Engineer: How does a nanobody grip a sheet where hydrophobic and aromatic side chains lie among charged and polar ones? That is the site on our target, a DUF2299 domain-containing protein from Sulfolobaceae.

Target: MDSDIVDLFKELGMKVEKGKGEGLYFHVTVSPPVGNAPAVSIIRPNANSKYYIVTMLIELDISRVTSEKIKRVLIELAKMNVEAFMNPPDKPNLIQIAKLLYSEGLTKNEVINAVTLVKNAGFLAYNLIYD

Starting nanobody: QVQLQESGGGSVQAGGSLRLSCVASGSNSRFTSLDWYRQAPGKQRELVAGIDSNEETAYGDFVKGRFTISRDNAKNTVYLQMDSLKPEDTAVYYCAAIIMNEGLSANEYWGHGTQVTVSS

The two are predicted to dock like this:
Amino acid sequence: MDSDIVDLFKELGMKVEKGKGEGLYFHVTVSPPVGNAPAVSIIRPNANSKYYIVTMLIELDISRVTSEKIKRVLIELAKMNVEAFMNPPDKPNLIQIAKLLYSEGLTKNEVINAVTLVKNAGFLAYNLIYD
Amino acid sequence: QVQLQESGGGSVQAGGSLRLSCVASGSNSRFTSLDWYRQAPGKQRELVAGIDSNEETAYGDFVKGRFTISRDNAKNTVYLQMDSLKPEDTAVYYCAAIIMNEGLSANEYWGHGTQVTVSS
Repeated sequence: MDSDIVDLFKELGMKVEKGKGEGLYFHVTVSPPVGNAPAVSIIRPNANSKYYIVTMLIELDISRVTSEKIKRVLIELAKMNVEAFMNPPDKPNLIQIAKLLYSEGLTKNEVINAVTLVKNAGFLAYNLIYD
Repeated sequence: QVQLQESGGGSVQAGGSLRLSCVASGSNSRFTSLDWYRQAPGKQRELVAGIDSNEETAYGDFVKGRFTISRDNAKNTVYLQMDSLKPEDTAVYYCAAIIMNEGLSANEYWGHGTQVTVSS
């Protein structure tokens, strides 16, 4: 249930805010209570969707992007259970990391693990580009 | 355009087994998930089993180890092996596919359903 996810992260001391996505039934962002760390979005697209999308957007300085770095990012993300979108594909100024969570029987630990996984994958990609 | 075609439904006595198949076609996109849902008369549609592109699975609580989902990525086909069937498993079973898109959206595709009837 959507409100249980919000309560979970508030109980963990995270900052939970309404997301800015248009046309989404449920969208919140989760971030540390202090600092400027990028937020992780938790989304349920439609009222009848039986899943959540957990996602993080990483904007890149295109001057730091090389084909070698993108190859390393793709190799390392392939070791993790996430989907990655690179826009544009060959020299992205944006990387999106995403994971689908089924809502049926969804536990608190599974939600926390998905947010952590997406965050870790996003930081890995960021660090490889800005290395 | 994605199309989903279910097969393998039918009638069986309690304790019996059925194997459902669903073939997904019409897209070059990788499917984020291929899932089975069911809907009995007067009830809401519920997840039976789902399997994502990394073969991670989810099952409805009512399954209790009786059903197994699998997928053949080369054929874009998802299977549901249903064992130890009970009369309460009687429902229309729907195949569903999800493609997560760039941005904050996903596309959902649904088959027409296949009837499963379990008599006591």

Analyst: It has to cover greasy surface without stranding polar groups. All structures and binding changes here are computed, not measured. Numbering is sequential along each chain, not by an antibody scheme.

Engineer: The first trial combines Asp52Phe, Glu56Asp and Ile98Val. Asp52 grazes the target, Glu56 bonds to target Asn81 and Lys99, and Ile98 rests on target Tyr51 and Leu100.

Analyst: Predicted binding is reduced. Phe52 meets target Leu100 and Tyr102, and Val98 keeps its contacts, but the shorter Asp56 loses the Lys99 salt bridge, one possible cause.

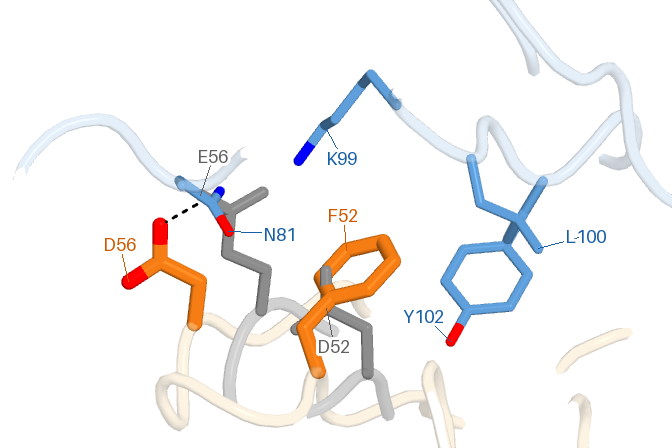
Asp52Phe and Glu56Asp near target Asn81, Lys99, Leu100 and Tyr102, with old side chains gray, new ones orange and target residues blue. In every panel, a dashed line is a polar contact in that particular model; the description keeps to bonds found in a majority of the models.

Engineer: And Asp52Glu alone, from that same marginal contact?

Analyst: It is expected to be a weaker binder. Glu52 gains a salt bridge to target Lys99, but binder Thr32 loses its hydrogen bond to target Glu83. An extra ion pair need not repay its desolvation cost.

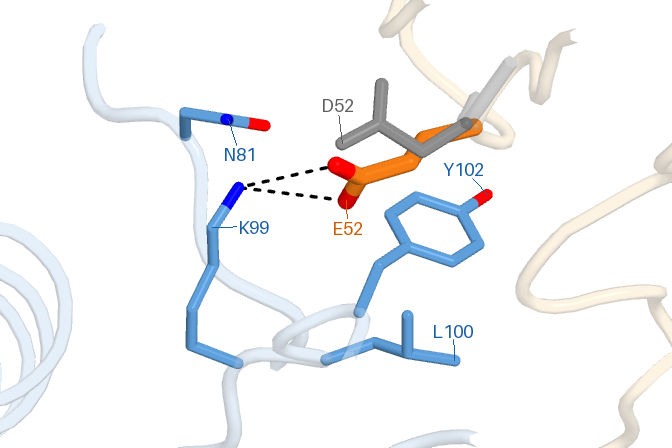
Asp52Glu near target Lys99, Leu100 and Tyr102.

Engineer: What about Thr32Arg, Asp35Glu and Ile51Leu? Thr32 contacts target Glu83 and Leu100, while Asp35 and the Ile51 backbone hydrogen-bond to target Tyr102.

Analyst: Predicted binding is sharply reduced. No reliable pose emerges, so contacts cannot identify a culprit.

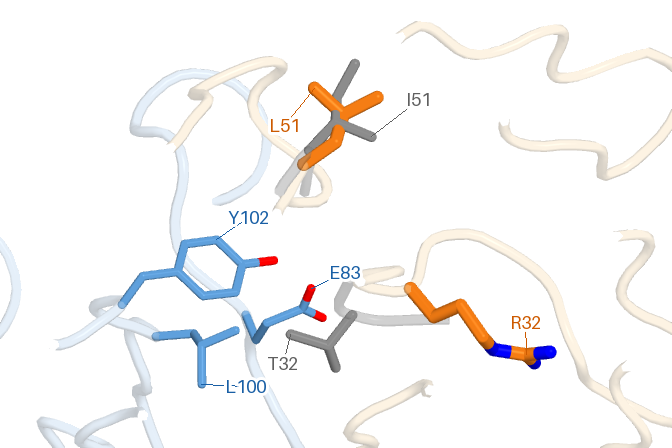
Thr32Arg and Ile51Leu with target Glu83, Leu100 and Tyr102.

Engineer: Next come Asp35Thr, Gly50Ala and Tyr59His. Beside Asp35's bond, Gly50 skims target Tyr102, and Tyr59 skims target Glu104.

Analyst: This should be a much weaker binder, again with uncertain placement. Losing Asp35 may matter, though it never changes alone.

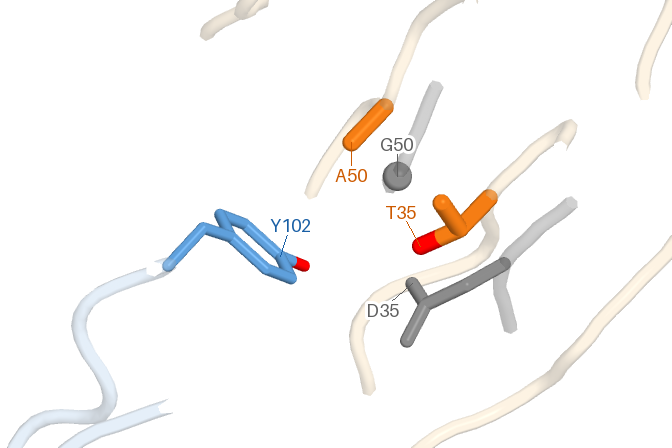
Asp35Thr and Gly50Ala beside target Tyr102.

Engineer: Asn54 in CDR2 touches and hydrogen-bonds to target Asn81. What does Asn54Leu do?

Analyst: Predicted binding is improved, making this the incumbent. Leu54 lies against target Asn81 and Val82, and nonpolar contact probably outweighs the lost bond. Other contacts shift too: binder Arg30 reaches target Phe85, and binder Leu104 reaches target Leu57.

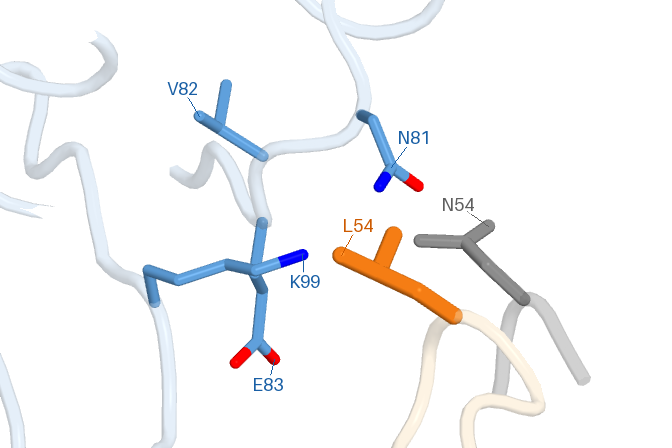
Asn54Leu near target Asn81, Val82 and Glu83.

Engineer: On that incumbent, Ile98 in CDR3 leans on target Tyr51. How does Ile98Leu fare?

Analyst: Predicted binding is essentially unchanged, so Ile98 stays. Leucine makes the same contact, suggesting either isomer fits.

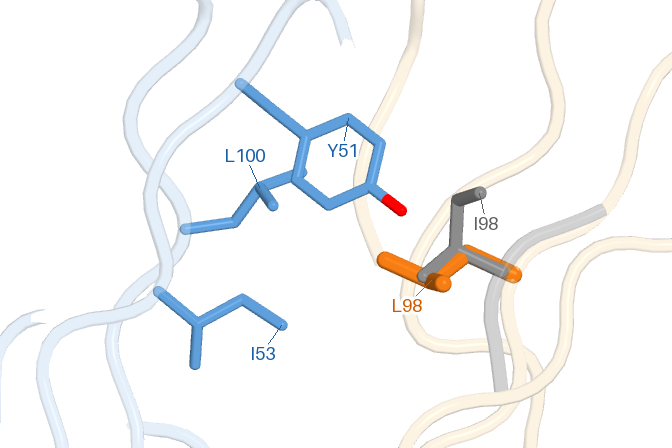
Ile98Leu near target Tyr51, Ile53 and Leu100.

Engineer: Now Arg30Tyr, Asp35Tyr and Ile98Thr. Arg30 pairs with target Glu83 and touches Phe85; the other two contact target Tyr102 and Tyr51, respectively.

Analyst: Predicted binding is greatly reduced, and the complex has no dependable arrangement. Two charges and a hydrophobic side chain go together, so the cause is unresolved.

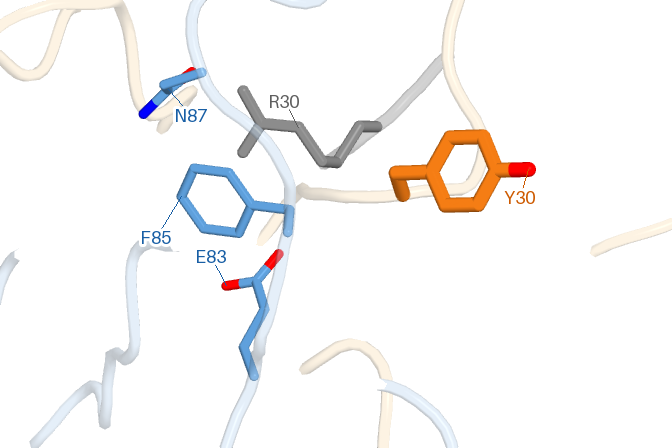
Arg30Tyr, laid onto the earlier design's pose, near target Glu83, Phe85 and Asn87.

Engineer: Glu56His alone replaces the acid that bonds to target Asn81 and Lys99.

Analyst: A weaker binder is expected. Histidine hydrogen-bonds to both, but offers no salt bridge. That target lysine seems to prefer a negative charge at 56, within reach.

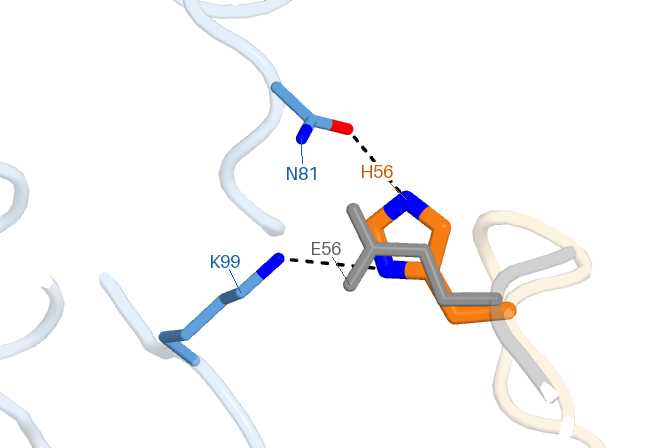
Glu56His with target Asn81 and Lys99.

Engineer: What of Arg30Ser, Glu56Tyr and Tyr59Arg? Arg30 and Glu56 hold salt bridges to target Glu83 and Lys99, and Tyr59 is peripheral.

Analyst: Predicted binding is much reduced. Ser30 makes no lasting contact, Tyr56 touches target Asn81 and Lys99 without ion pairing, and Arg59 stays peripheral. Removing both bridges plausibly contributes.

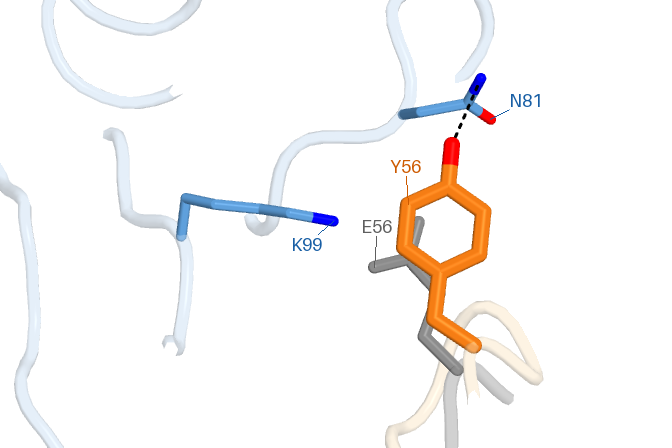
Glu56Tyr with target Asn81 and Lys99.

Engineer: Ser33 in CDR1 only brushes target Leu100 and Tyr102. What happens with Ser33Phe?

Analyst: The variant is expected to be a far weaker binder. The ring presses on target Glu83 and Leu100, while binder Arg30 and Thr32 lose their bonds to Glu83. Bulk probably crowds the acid's partners away.

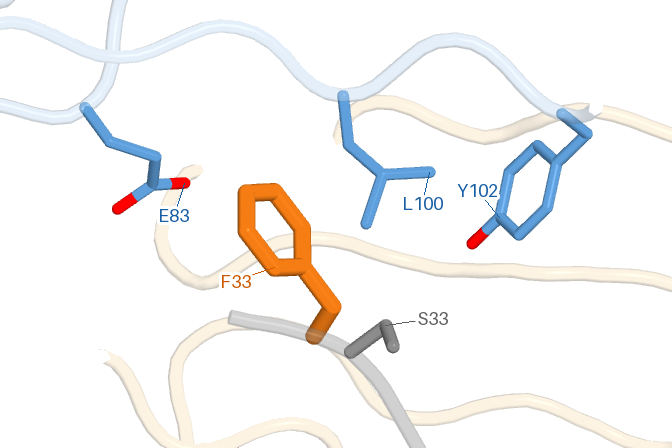
Ser33Phe near target Glu83, Leu100 and Tyr102.

Engineer: And Ser53His, where the serine hardly reaches target Glu83?

Analyst: Predicted binding is steeply reduced. His53 meets that glutamate, but binder Leu54 leaves target Val82 and binder Arg30 leaves target Phe85. The ring may displace its neighbours.

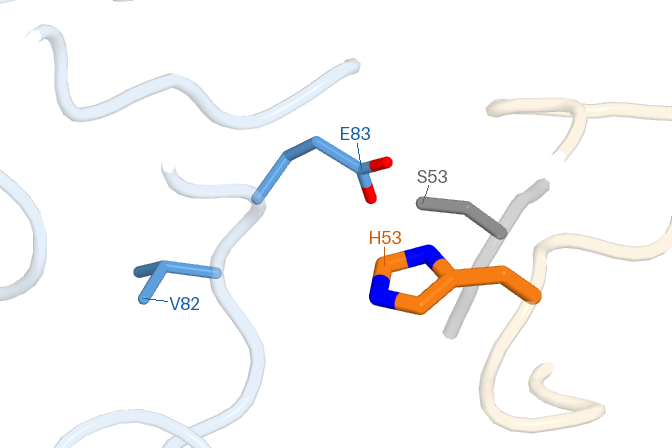
Ser53His beside target Val82 and Glu83.

Engineer: Glu108 in CDR3 hydrogen-bonds to target Asn46, Ser49 and Tyr51. How about Glu108His?

Analyst: Here predicted binding is reduced. Histidine retains only a glancing contact with target Tyr51, presumably unable to replace a carboxylate that accepts several hydrogen bonds.

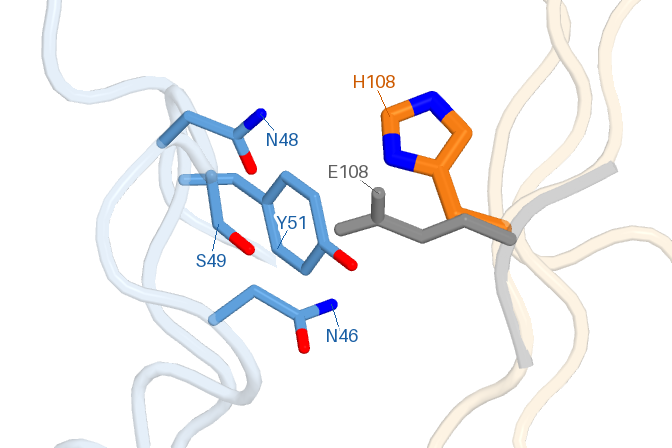
Glu108His near target Asn46, Ser49 and Tyr51.

Engineer: Take Ile51Val, Ala58Leu and Ile98Asn. The Ile51 backbone and Ala58 contact target Tyr102, and Ile98 contacts target Tyr51.

Analyst: Expect a much weaker binder. Those contacts persist, Asn98 adds a hydrogen bond to target Tyr51, and binder Thr32 loses its bond to target Glu83. Polarity at 98 may be costly, but the contacts explain little.

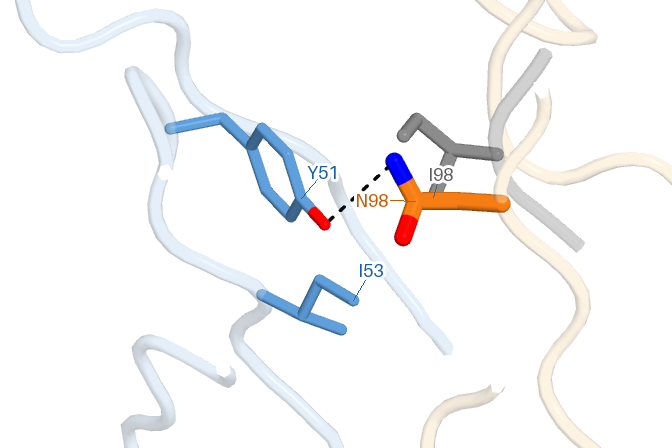
Ile98Asn beside target Tyr51 and Ile53.

Engineer: Glu108Gln puts an amide in place of the acid bonded to target Asn46, Ser49 and Tyr51.

Analyst: Predicted binding is heavily reduced. Despite its similar shape, glutamine makes none of those bonds. With the histidine result, this points to the carboxylate itself.

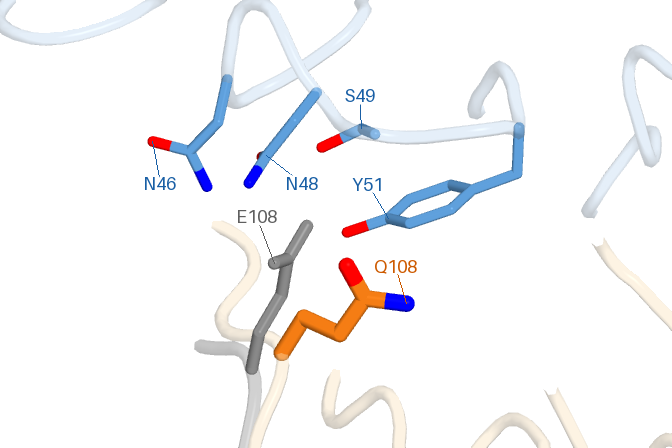
Glu108Gln near target Asn46, Ser49 and Tyr51.

Engineer: Consider Asp52Thr, Met100Leu and Glu102Ile. Asp52 skirts target Leu100 and Tyr102, Met100 covers target Ile53, Thr55 and Phe85, and Glu102 touches target Pro88.

Analyst: Predicted binding is improved, and all three enter the incumbent. Thr52 settles against target Tyr102, binder Leu100 keeps target Ile53 and Phe85, and Ile102 meets target Phe85 and Asn87. Binder Arg30 loses its salt bridge. Shedding two acids near hydrophobic surface may help, though no mutation is isolated.

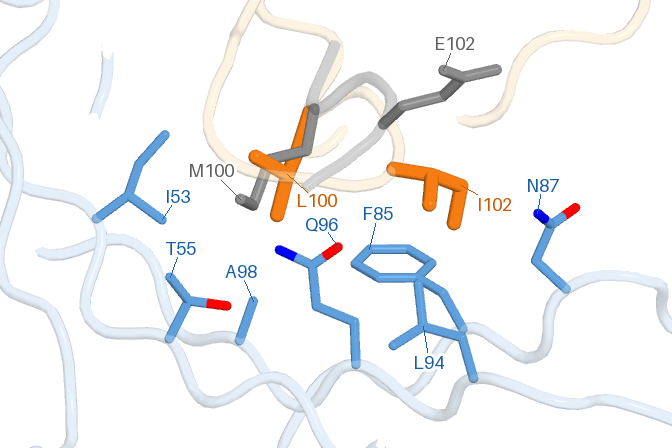
Met100Leu and Glu102Ile near target Ile53, Thr55, Phe85 and Asn87.

Engineer: What about Ile98Leu, Leu104Phe and Ala106Val, all in CDR3? Ile98 now touches target Tyr51 and Leu100, Leu104 touches target Leu57, and Ala106 lies loosely near target Pro45.

Analyst: This is expected to be a stronger binder, and all three are kept. Phe104 spreads across target Leu24, His27, Ser41, Ile43, Thr55 and Leu57. Val106 meets target Pro45, and Leu98 retains Tyr51. Since Ile98Leu was neutral earlier, fuller packing at 104 and 106 is the likelier source.

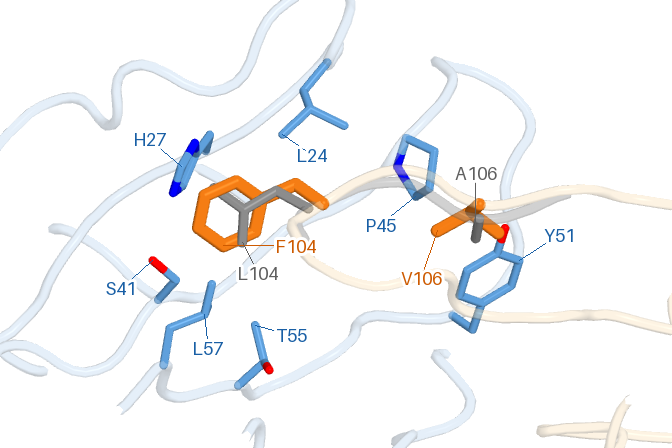
Leu104Phe and Ala106Val near target Leu24, His27, Ser41, Pro45, Thr55 and Leu57.

Engineer: Which design is best overall?

Analyst: That last one, carrying Asp52Thr, Asn54Leu, Ile98Leu, Met100Leu, Glu102Ile, Leu104Phe and Ala106Val. Its interface is confidently modelled, and predicted binding is greatly improved over the start.

Final nanobody: QVQLQESGGGSVQAGGSLRLSCVASGSNSRFTSLDWYRQAPGKQRELVAGITSLEETAYGDFVKGRFTISRDNAKNTVYLQMDSLKPEDTAVYYCAALILNIGFSVNEYWGHGTQVTVSS

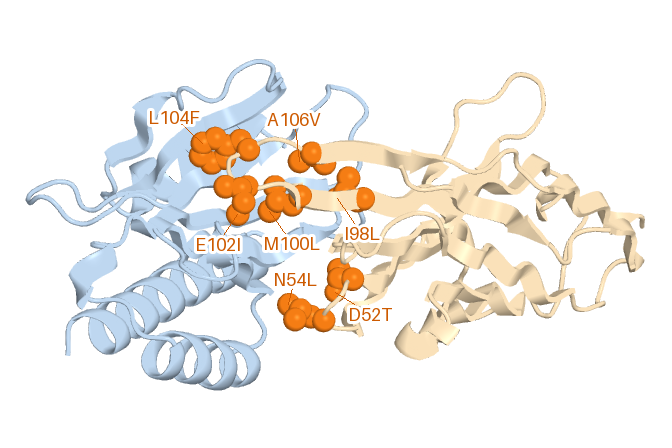
The final complex, target pale blue and binder pale orange, with side chains that differ from the start as orange spheres.

Engineer: So what does this target want from a binder?

Analyst: The predictions favor a hydrophobic CDR3: leucine or isoleucine at 98 against target Tyr51, aliphatic residues at 100 and 102 over target Phe85, phenylalanine at 104 in the patch around target Ile43 and Leu57, and valine at 106 by target Pro45. In CDR2, they favor leucine at 54 and accommodate threonine at 52. Of these gains, only Leu54's is isolated.

They also favor keeping binder Glu56 for target Lys99, binder Glu108 for target Tyr51 and, less certainly, binder Asp35 for target Tyr102. Binder Thr32's bond to target Glu83 disappears in several weaker variants, but the best design lacks it too, so it seems dispensable. What the predictions disfavor is glutamate at 52, neutral replacements for the acids at 56 and 108, and bulky rings at 33 or 53, beside target Glu83.